User: What is the target, and where is the site?

Model: It is a glutaredoxin from Candidatus Lokiarchaeota. The site spans a lysine-rich helix, the arginine-bearing loop after it and a nearby strand.

User: The target sequence is: MYEDIDFIEEDGKIATNELTVFALSTCGFCRRGLNFLRENEVKFRYVYVDKIDIEKKSKIKESLKKKFNRRVAFPFLVCNDEKAIVGFVKSDWEEICGL

The starting antibody Fv is: VH: QVQLPESGPRLVKPSETLSLTCSVSGESISSSRYAYTWIRQHPGKGLEWIGNIYHNGITEYSPSLKTRLTISIDTSKNQFYLRLNSATAADTAVYYCARDNRGGLIFEANEEPENVWGQGTTVTVSS VL: DIVMTQSPLSLPVTPGEPASISCRSSQSQVDDDGTVDYDWYLQKPGQSPQLLIYLDDYRFSGVPDRFSGSGSGTYFTLKISRVEAEDVGVYYCMQDYPGTYTFGQGTKVEIK

A model of the two together, with the target as the first chain:
């Protein structure tokens, strides 16, 4: 699904799920979500979609919209390629991370 | 199979609180998959979104109603509620509750969209 | 506050002919990647509203393919390629913006 995207990998002791974060580099909620994962030592990967080719960004957005039947907004957290959360909501992120 | 009947007093006096219950059957409202919604339809006018509530009690309110509006949920009774304070004749409408999996806080891949409305209940605000 | 403007508000139709309804949002900010998506609902006489189109151009389950959605930014259109008598009712667009849902005024579609 995201085969040509250079994700940034961040290791962590908590690796219960495979977490991918799609984010904007200028977004405060995105930074809060990424920092939440770092502070809790959660393993995840991410990409700033505003820092990649517009064509790749458009493909990501359409792929997520098609797969999840949901408007794409950031941060967009994907868990095990099966579940997603739009926006940083601490309690929901805690649950999906196994915290 | 999912049903969302609305209930409550059909006549409300001005300045009193308009109170409605949506009783959900055929599913549990404790799931994070859904947004539970109040919408109203004024006589001879269109639809107006009132607000949403989620299983965990988080709410989103229409800005025009927010100062008078409380939406609450009781997952043990499988019900959610509308309270609109200081009712006026402008609050006369058909009130619907609804449920949608596209508004949920957590959502699943390849899930078919679901959208269910109640049958509506008419509330008249009159002396 | 967001205002959704539908046009026309009344649409008399002849069965077999195409029909088109437009919807415009007063929201001037399209994104900082906060794109606006639209739903379309039909309320047939005596019934509760029913979802027709979601996320701009996806048809809800069971909706005939004569219905299609299109548009971009703040301007969206619902098209019926060949109107049938069962298509009468009031059509509403709705904007799905995070934390806020806004309906248009409605377009009453009726047979001439």
């Amino acid at each position: 699904m995201y085969e040509d995207i250079d994700f940034i990998e961040e290791d962590g002791k908590i690796a219960t799920n495979e977490l991918t974060v799609f984010a904007l580099s200028t977004c405060g909620f995105c930074r809060r979500g990424l920092n939440f994962l770092r502070e809790n030592e959660v393993k995840f990967r991410y990409v700033y979609v505003d820092k990649i080719d517009i064509e790749k960004k458009s493909k990501i957005k359409e792929s997520l919209k098609k797969k999840f039947n949901r408007r794409v907004a950031f941060p967009f957290l994907v868990c095990n390629d099966e579940k997603a959360i739009v926006g940083f909501v601490k309690s929901d992120w805690e649950e999906i991370c196994g915290l | 199979q999912v049903q969302l009947p609305e209930s409550g007093p059909r006549l409300v006096k001005p300045s009193e609180t308009l109170s409605l219950t949506c009783s959900v059957s055929g599913e549990s409202i404790s799931s994070s998959r859904y947004a539970y919604t109040w919408i109203r339809q004024h006589p001879g006018k269109g639809l107006e979104w009132i607000g949403n509530i989620y299983h965990n009690g988080i709410t989103e309110y229409s800005p025009s109603l927010k100062t008078r509006l409380t939406i609450s949920i009781d997952t043990s009774k499988n019900q959610f509620y509308l309270r609109l304070n200081s009712a006026t004749a402008a609050d006369t409408a058909v009130y619907y509750c609804a449920r949608d999996n596209r508004g949920g806080l957590i959502f699943e891949a390849n899930e078919e969209p679901e959208n269910v409305w109640g049958q509506g209940t008419t509330v008249t605000v009159s002396s | 506050d967001i205002v959704m403007t539908q046009s026309p508000l009344s649409l008399p139709v002849t069965p077999g002919e195409p029909a088109s309804i437009s919807c415009r949002s007063s929201q001037s900010q399209v994104d900082d990647d906060g794109t606006v998506d639209y739903d379309w609902y039909l309320q047939k006489p005596g019934q509760s509203p029913q979802l027709l189109i979601y996320l701009d151009d996806y048809r809800f389950s069971g909706v005939p393919d004569r219905f299609s959605g299109s548009g971009s930014g703040t301007y969206f259109t619902l098209k019926i390629s060949r109107v049938e008598a069962e298509d009468v009712g009031v059509y509403y667009c709705m904007q799905d913006y995070p934390g806020t849902y806004t309906f248009g005024q409605g377009t009453k579609v009726e047979i001439k």

How should I read the results?

Model: Structures and outcomes alike come from comparing predicted interfaces, not from measurement. Each round is judged against the current lead, initially the starting design. Numbering runs sequentially along each chain, with binder residues marked VH or VL.

User: Would you expect VH A109W to destabilise the complex?

Model: Yes, it is likely destabilised. VH Ala109 sits against target Lys67, Phe68 and Glu82, pairing its backbone with that of Glu82. With tryptophan, no reliable pose emerges, which suggests the large ring does not fit there.

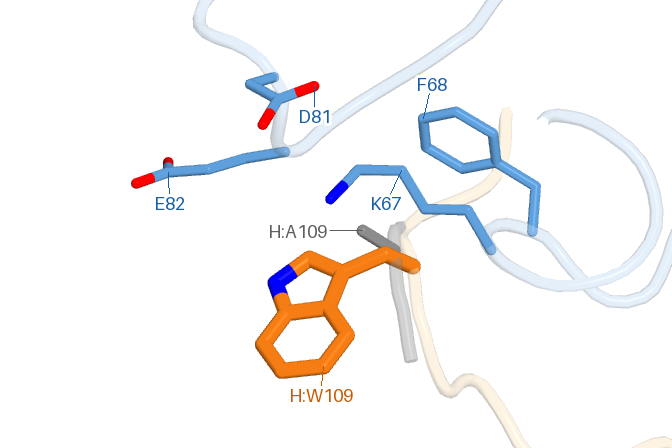
VH A109W beside target Lys67, Phe68 and Glu82, with the old side chain gray, the new one orange and target residues blue. Each close-up shows one of several predicted models, with close polar atoms joined by dashes; some don't hold up in repeat predictions, and the text doesn't count them.

User: Is VL L55Y+Y58D harmful or helpful to the complex?

Model: Harmful, by prediction. VL Leu55 rests on target Lys65 and Asn69, while VL Tyr58 grazes target Lys66 and Asn69. The variant cannot be placed with confidence, and either edit could be responsible.

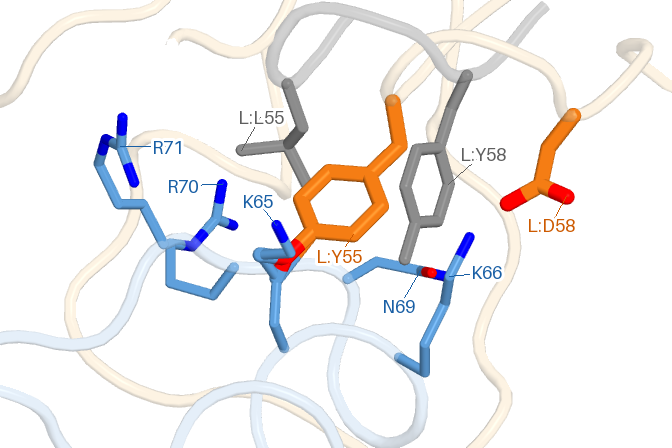
VL L55Y+Y58D near target Lys65, Lys66 and Asn69.

User: After VL Y58F+D96H, does the antibody bind more or less avidly?

Model: Apparently neither; predicted binding is about the same, so the current lead stays. VL Phe58 settles against target Asn69, and VL His96 lies against target Arg71 where aspartate made a backbone hydrogen bond. VH Glu111 gains a salt bridge to target Arg70, but those to target Lys61 and Lys65 disappear, perhaps cancelling the gains.

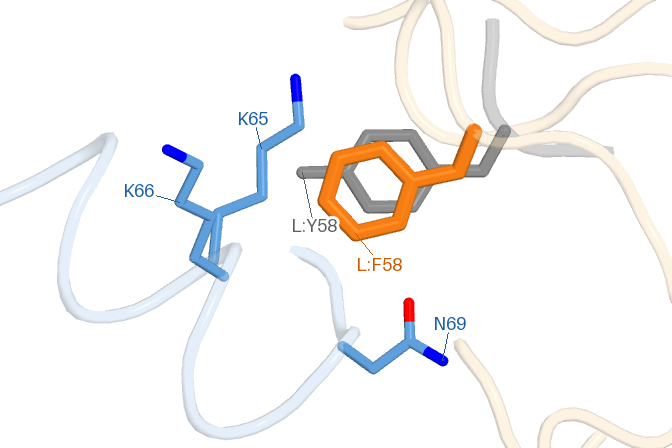
VL Y58F near target Lys65, Lys66 and Asn69.

User: Would VL T35V+L55V destabilise the complex?

Model: Yes, that is the prediction. VL Thr35 only brushes target Lys61, whereas VL Leu55 lies against target Lys65 and Asn69. The variant has no dependable pose. A shorter valine at VL 55 might lose that packing, but its effect is not isolated.

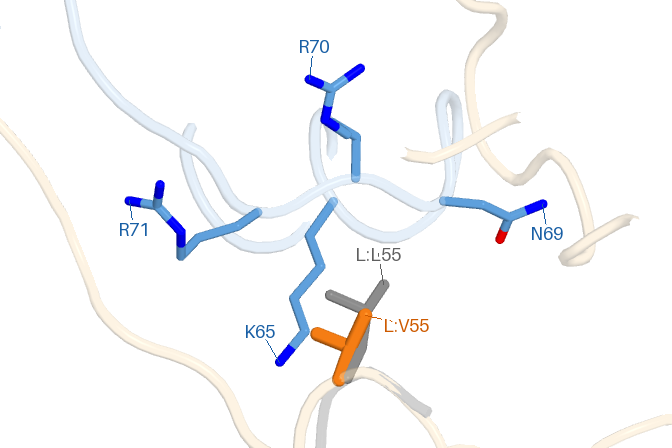
VL L55V laid onto the earlier design's pose, near target Lys65, Asn69 and Arg71.

User: Does VH A109N + VL D96E help or harm?

Model: Neither; it is modelled as roughly neutral and is not kept. VH Asn109 retains the backbone pairing with target Glu82 but loses contact with target Phe68. VL Glu96 trades a backbone hydrogen bond with target Arg71 for packing. New VH contacts with target Arg70 may compensate.

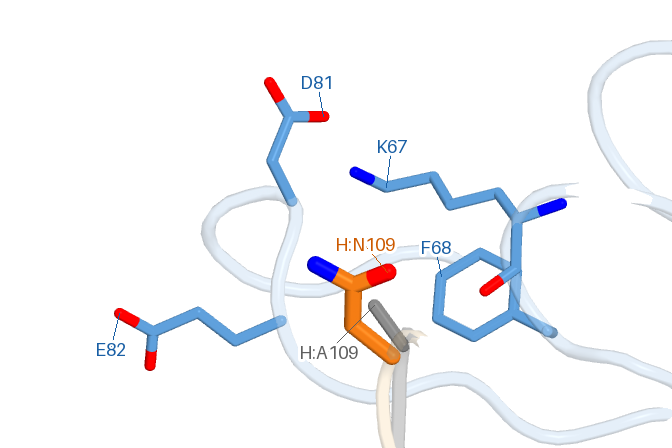
VH A109N beside target Lys67, Phe68 and Glu82.

User: Is binding more or less avid after VH I106V + VL D56Y?

Model: Less avid, the prediction suggests. VH Ile106 touches target Ile85 and Asp92, and VL Asp56 forms a salt bridge with target Lys65. Tyrosine cannot supply that charge, a possible cause, though the variant's pose is too uncertain to inspect.

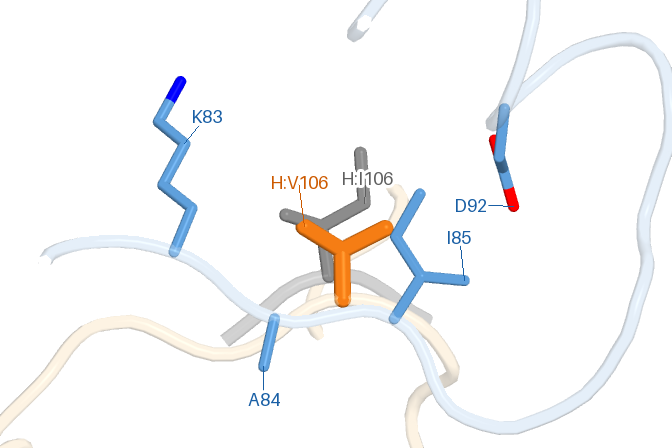
VH I106V near target Lys83, Ile85 and Asp92.

User: Would you expect VL D33E+L55M to make the complex less stable?

Model: Yes, stability likely falls. VL Asp33 pairs with target Lys61, and VL Leu55 contacts target Lys65 and Asn69. The edits preserve charge and hydrophobicity respectively, yet no convincing pose results, so side-chain length or shape may matter.

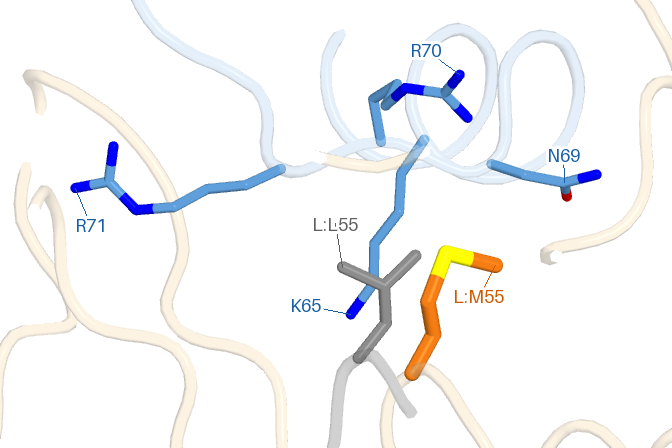
VL L55M near target Lys65, Asn69 and Arg71.

User: Is VH E111W + VL L55Y harmful or helpful?

Model: Harmful, as modelled. VH Glu111 has a backbone hydrogen bond with target Asn69, which VL Leu55 also touches. Bulky rings on both chains might crowd this loop, but there is no trustworthy pose to confirm it.

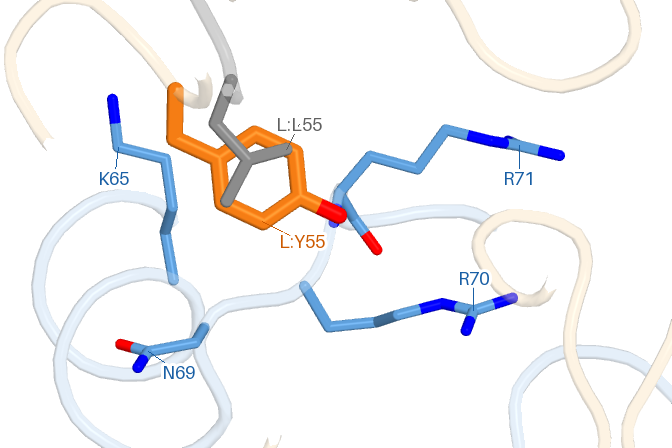
VL L55Y near target Lys65, Asn69 and Arg70.

User: After VH N101D+I106V, does the antibody bind more or less avidly?

Model: More avidly, by prediction, and this becomes the current lead. VH Asn101 has no consistent contact, but aspartate makes a salt bridge and a backbone hydrogen bond with target Arg70, as VH Glu111 now does too. VH Val106 still touches target Ile85 and Asp92. Acidic partners for the arginine plausibly outweigh losses such as the salt bridge to target Lys61, although the credit belongs to the pair.

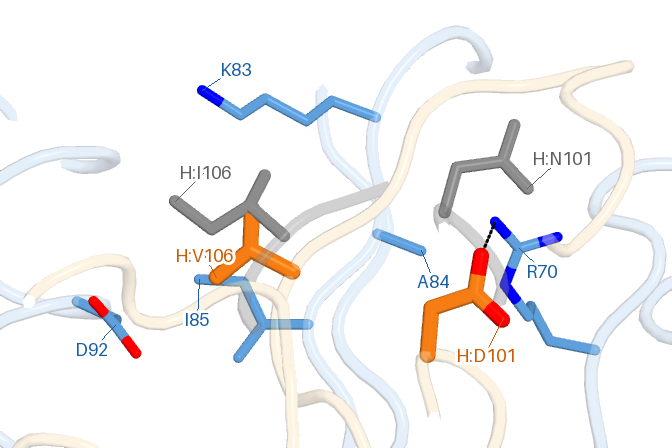
VH N101D+I106V with target Arg70, Ile85 and Asp92.

User: Would VH S32R+E112I destabilise the complex?

Model: No, stability likely stays the same, and the current lead stands. Arginine gives the previously unengaged VH 32 salt bridges to target Asp92 and Glu95, while VH 112 loses its faint contact with target Asn69 and Arg70. The salt bridge from VH Asp101 to target Arg70 also goes. New charge pairs need not bring a net gain.

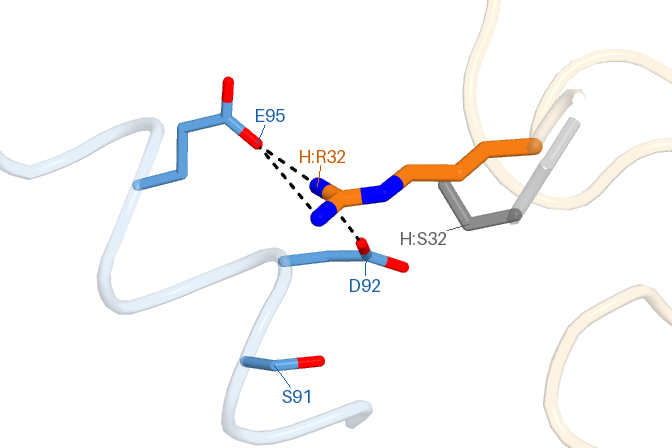
VH S32R near target Ser91, Asp92 and Glu95.

User: Is VL D37N harmful or helpful?

Model: Helpful in the prediction, so it joins the current lead. VL Asp37 has a salt bridge to target Lys65, whereas neutral asparagine only skims target Lys65 and Arg71. VH Glu108 gains a salt bridge to target Lys83, but VH Asp101 loses its own to target Arg70. These contacts do not readily explain the improvement.

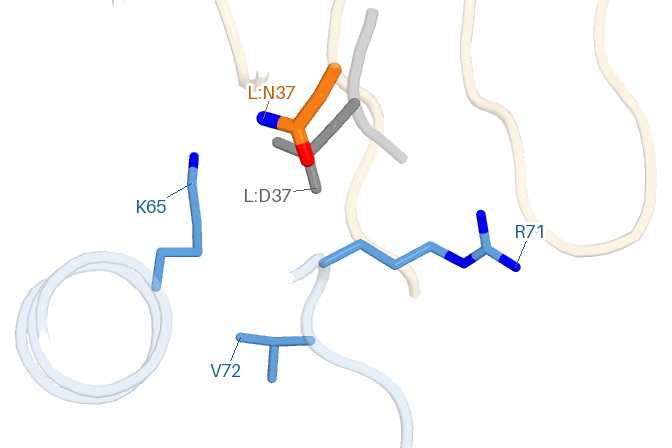
VL D37N beside target Lys65, Arg71 and Val72.

User: Does VH F107L make binding more or less avid?

Model: Less avid, as computed. Like phenylalanine, VH Leu107 nestles against target Phe68, Arg70 and Val86 and pairs with the backbone of target Ala84. However, neighbouring VH Val106 loses contact with target Lys83 and Ile85, and VH Pro113 with target Arg70. The cost may lie in how the surrounding loop sits.

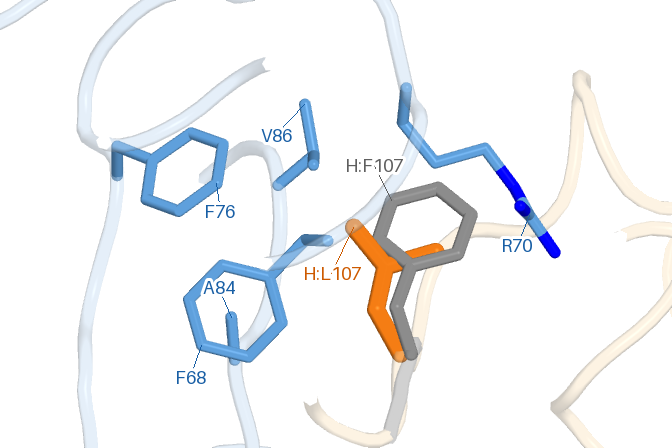
VH F107L among target Phe68, Arg70, Ala84 and Val86.

User: Would you expect VH F107Q + VL D33V to destabilise the complex?

Model: Yes, likely by a large margin. The edits put a polar amide where VH Phe107 meets target Phe68 and Val86, and remove the charge of VL Asp33 beside target Leu24. No reliable pose remains. Glutamine may suit that hydrophobic patch poorly, but the VL edit could contribute.

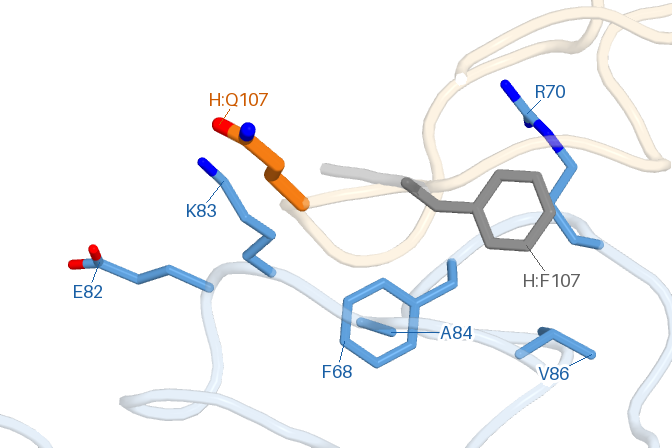
VH F107Q laid onto the earlier design's pose, among target Phe68, Arg70 and Val86.

User: Does VL N37Y+Y58N harm or help?

Model: It is predicted to help, and both edits enter the current lead. Where asparagine made only glancing contact, VL Tyr37 lies against target Arg71 and hydrogen-bonds to the backbone of target Val72. VL 58 gives up its packing against target Lys66. Meanwhile, VL Thr35 gains a hydrogen bond to target Lys61, and VL Asp57 a salt bridge to target Lys65. Tyrosine's reach is a plausible explanation, though not an isolated one.

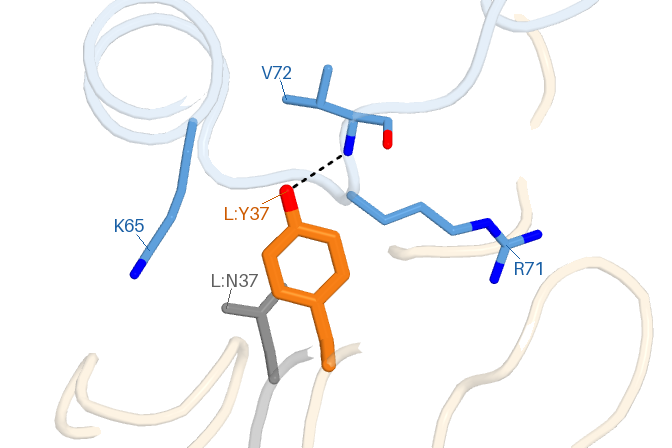
VL N37Y beside target Lys65, Arg71 and Val72.

User: After VH F107A+E108I, is binding more or less avid?

Model: More avid, as modelled, making this the current lead. VH Ala107 loses target Val86 but keeps target Phe68, Arg70 and the backbone pairing with Ala84. VH Ile108 rests on target Lys83, which glutamate only brushed. VH Arg33, Gly104 and Val106 gain backbone hydrogen bonds with target Arg70, while VH Glu111 lets go of it. The pair may let the loop reseat; alanine alone is untested.

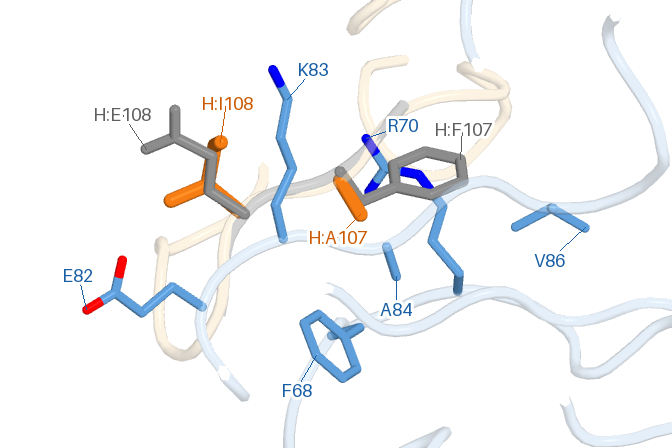
VH F107A+E108I with target Phe68, Arg70, Lys83 and Ala84.

User: Would VH D101N+V106I destabilise the complex?

Model: Yes, restoring these starting residues likely destabilises it. Both keep their backbone hydrogen bonds with target Arg70, and VH 106 exchanges target Asp92 for Ile85. VH Leu105 loses its backbone pairing with target Val86, which may contribute. Aspartate with valine is again the favored combination.

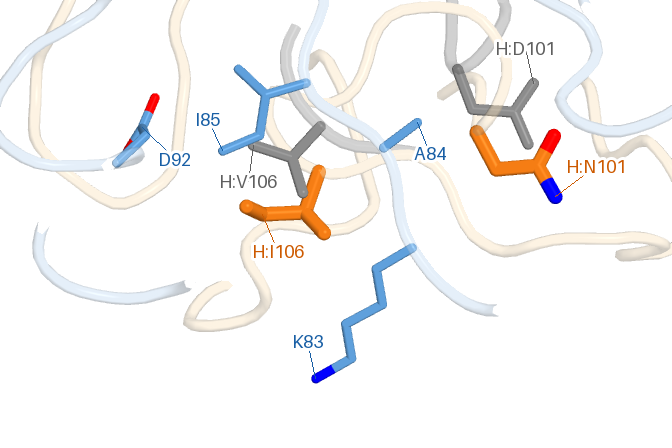
VH D101N+V106I with target Lys83, Ile85 and Asp92.

User: Is VH H55R + VL Y101W harmful or helpful?

Model: Very harmful, by prediction. VH 55 turns a hydrogen bond with target Asp92 into a salt bridge, but VL 101 loses its hydrogen bond to target Arg71 and hardly reaches it. VH Arg33 also loses its backbone hydrogen bond with target Arg70, and their positive charges come close. Repulsion and lost bonds may outweigh the new bridge.

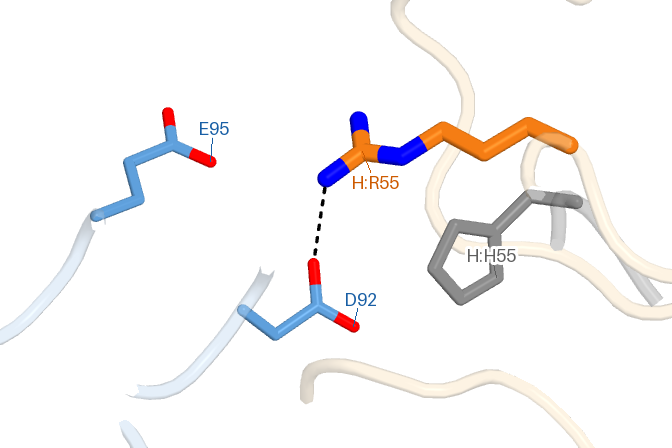
VH H55R near target Asp92 and Glu95.

User: After VH R102W + VL L55Y, does the antibody bind more or less avidly?

Model: Far less avidly, the prediction says. VH 102 scarcely meets target Asn69 and Arg70 either way. VL Tyr55 keeps most of leucine's contacts and hydrogen-bonds to the backbone of target Arg71, but VL Tyr37 loses its bond to target Val72, and VH Arg33 nears the like charge of target Arg70. These indirect changes may account for part of the drop.

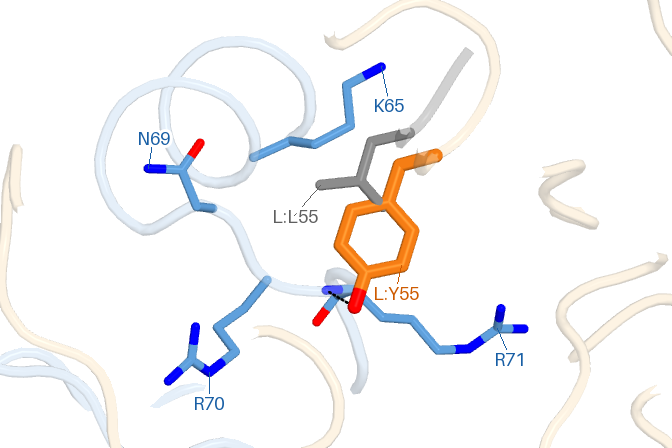
VL L55Y near target Lys65, Asn69, Arg70 and Arg71.

User: Which design is best overall?

Model: The current lead, carrying VH N101D+I106V+F107A+E108I and VL D37Y+Y58N relative to the start. It is predicted to be far better than the starting design, with a confidently modelled interface.

Its sequence is: VH: QVQLPESGPRLVKPSETLSLTCSVSGESISSSRYAYTWIRQHPGKGLEWIGNIYHNGITEYSPSLKTRLTISIDTSKNQFYLRLNSATAADTAVYYCARDDRGGLVAIANEEPENVWGQGTTVTVSS VL: DIVMTQSPLSLPVTPGEPASISCRSSQSQVDDDGTVYYDWYLQKPGQSPQLLIYLDDNRFSGVPDRFSGSGSGTYFTLKISRVEAEDVGVYYCMQDYPGTYTFGQGTKVEIK

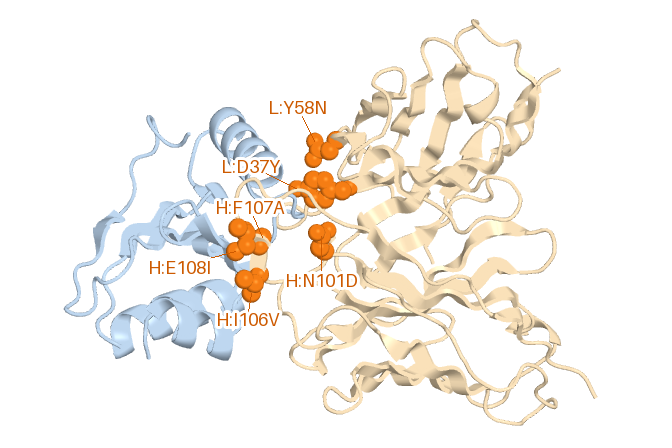
The whole final complex, with the target pale blue, the binder pale orange and side chains that differ from the start as orange spheres.

User: What does this target want from a binder?

Model: The predictions favor a CDR-H3 that pairs backbone to backbone with the target: VH Leu105, Ala107 and Ala109 with target Val86, Ala84 and Glu82 along the strand, and VH Asn110 with target Lys67. They also favor hydrogen bonds around target Arg70. The preferred side chains come as pairs, acidic VH Asp101 with compact Val106, and small VH Ala107 with hydrophobic Ile108.

On VL, they favor Tyr37, introduced with Asn58, reaching target Arg71 and Val72. VL Asp96 and Tyr101 give that arginine polar partners, while VL Thr35 and Asp57 meet target Lys61 and Lys65. Keeping VL Leu55 looks prudent, since every replacement fares worse, although always alongside another edit.

They argue against tryptophan at VH 109, leucine alone at VH 107 and, less certainly, glutamine there or edits that bring positive charge close to target Arg70. Basic as this site is, they do not reward every acid: neutral asparagine beats a salt-bridging aspartate at VL 37.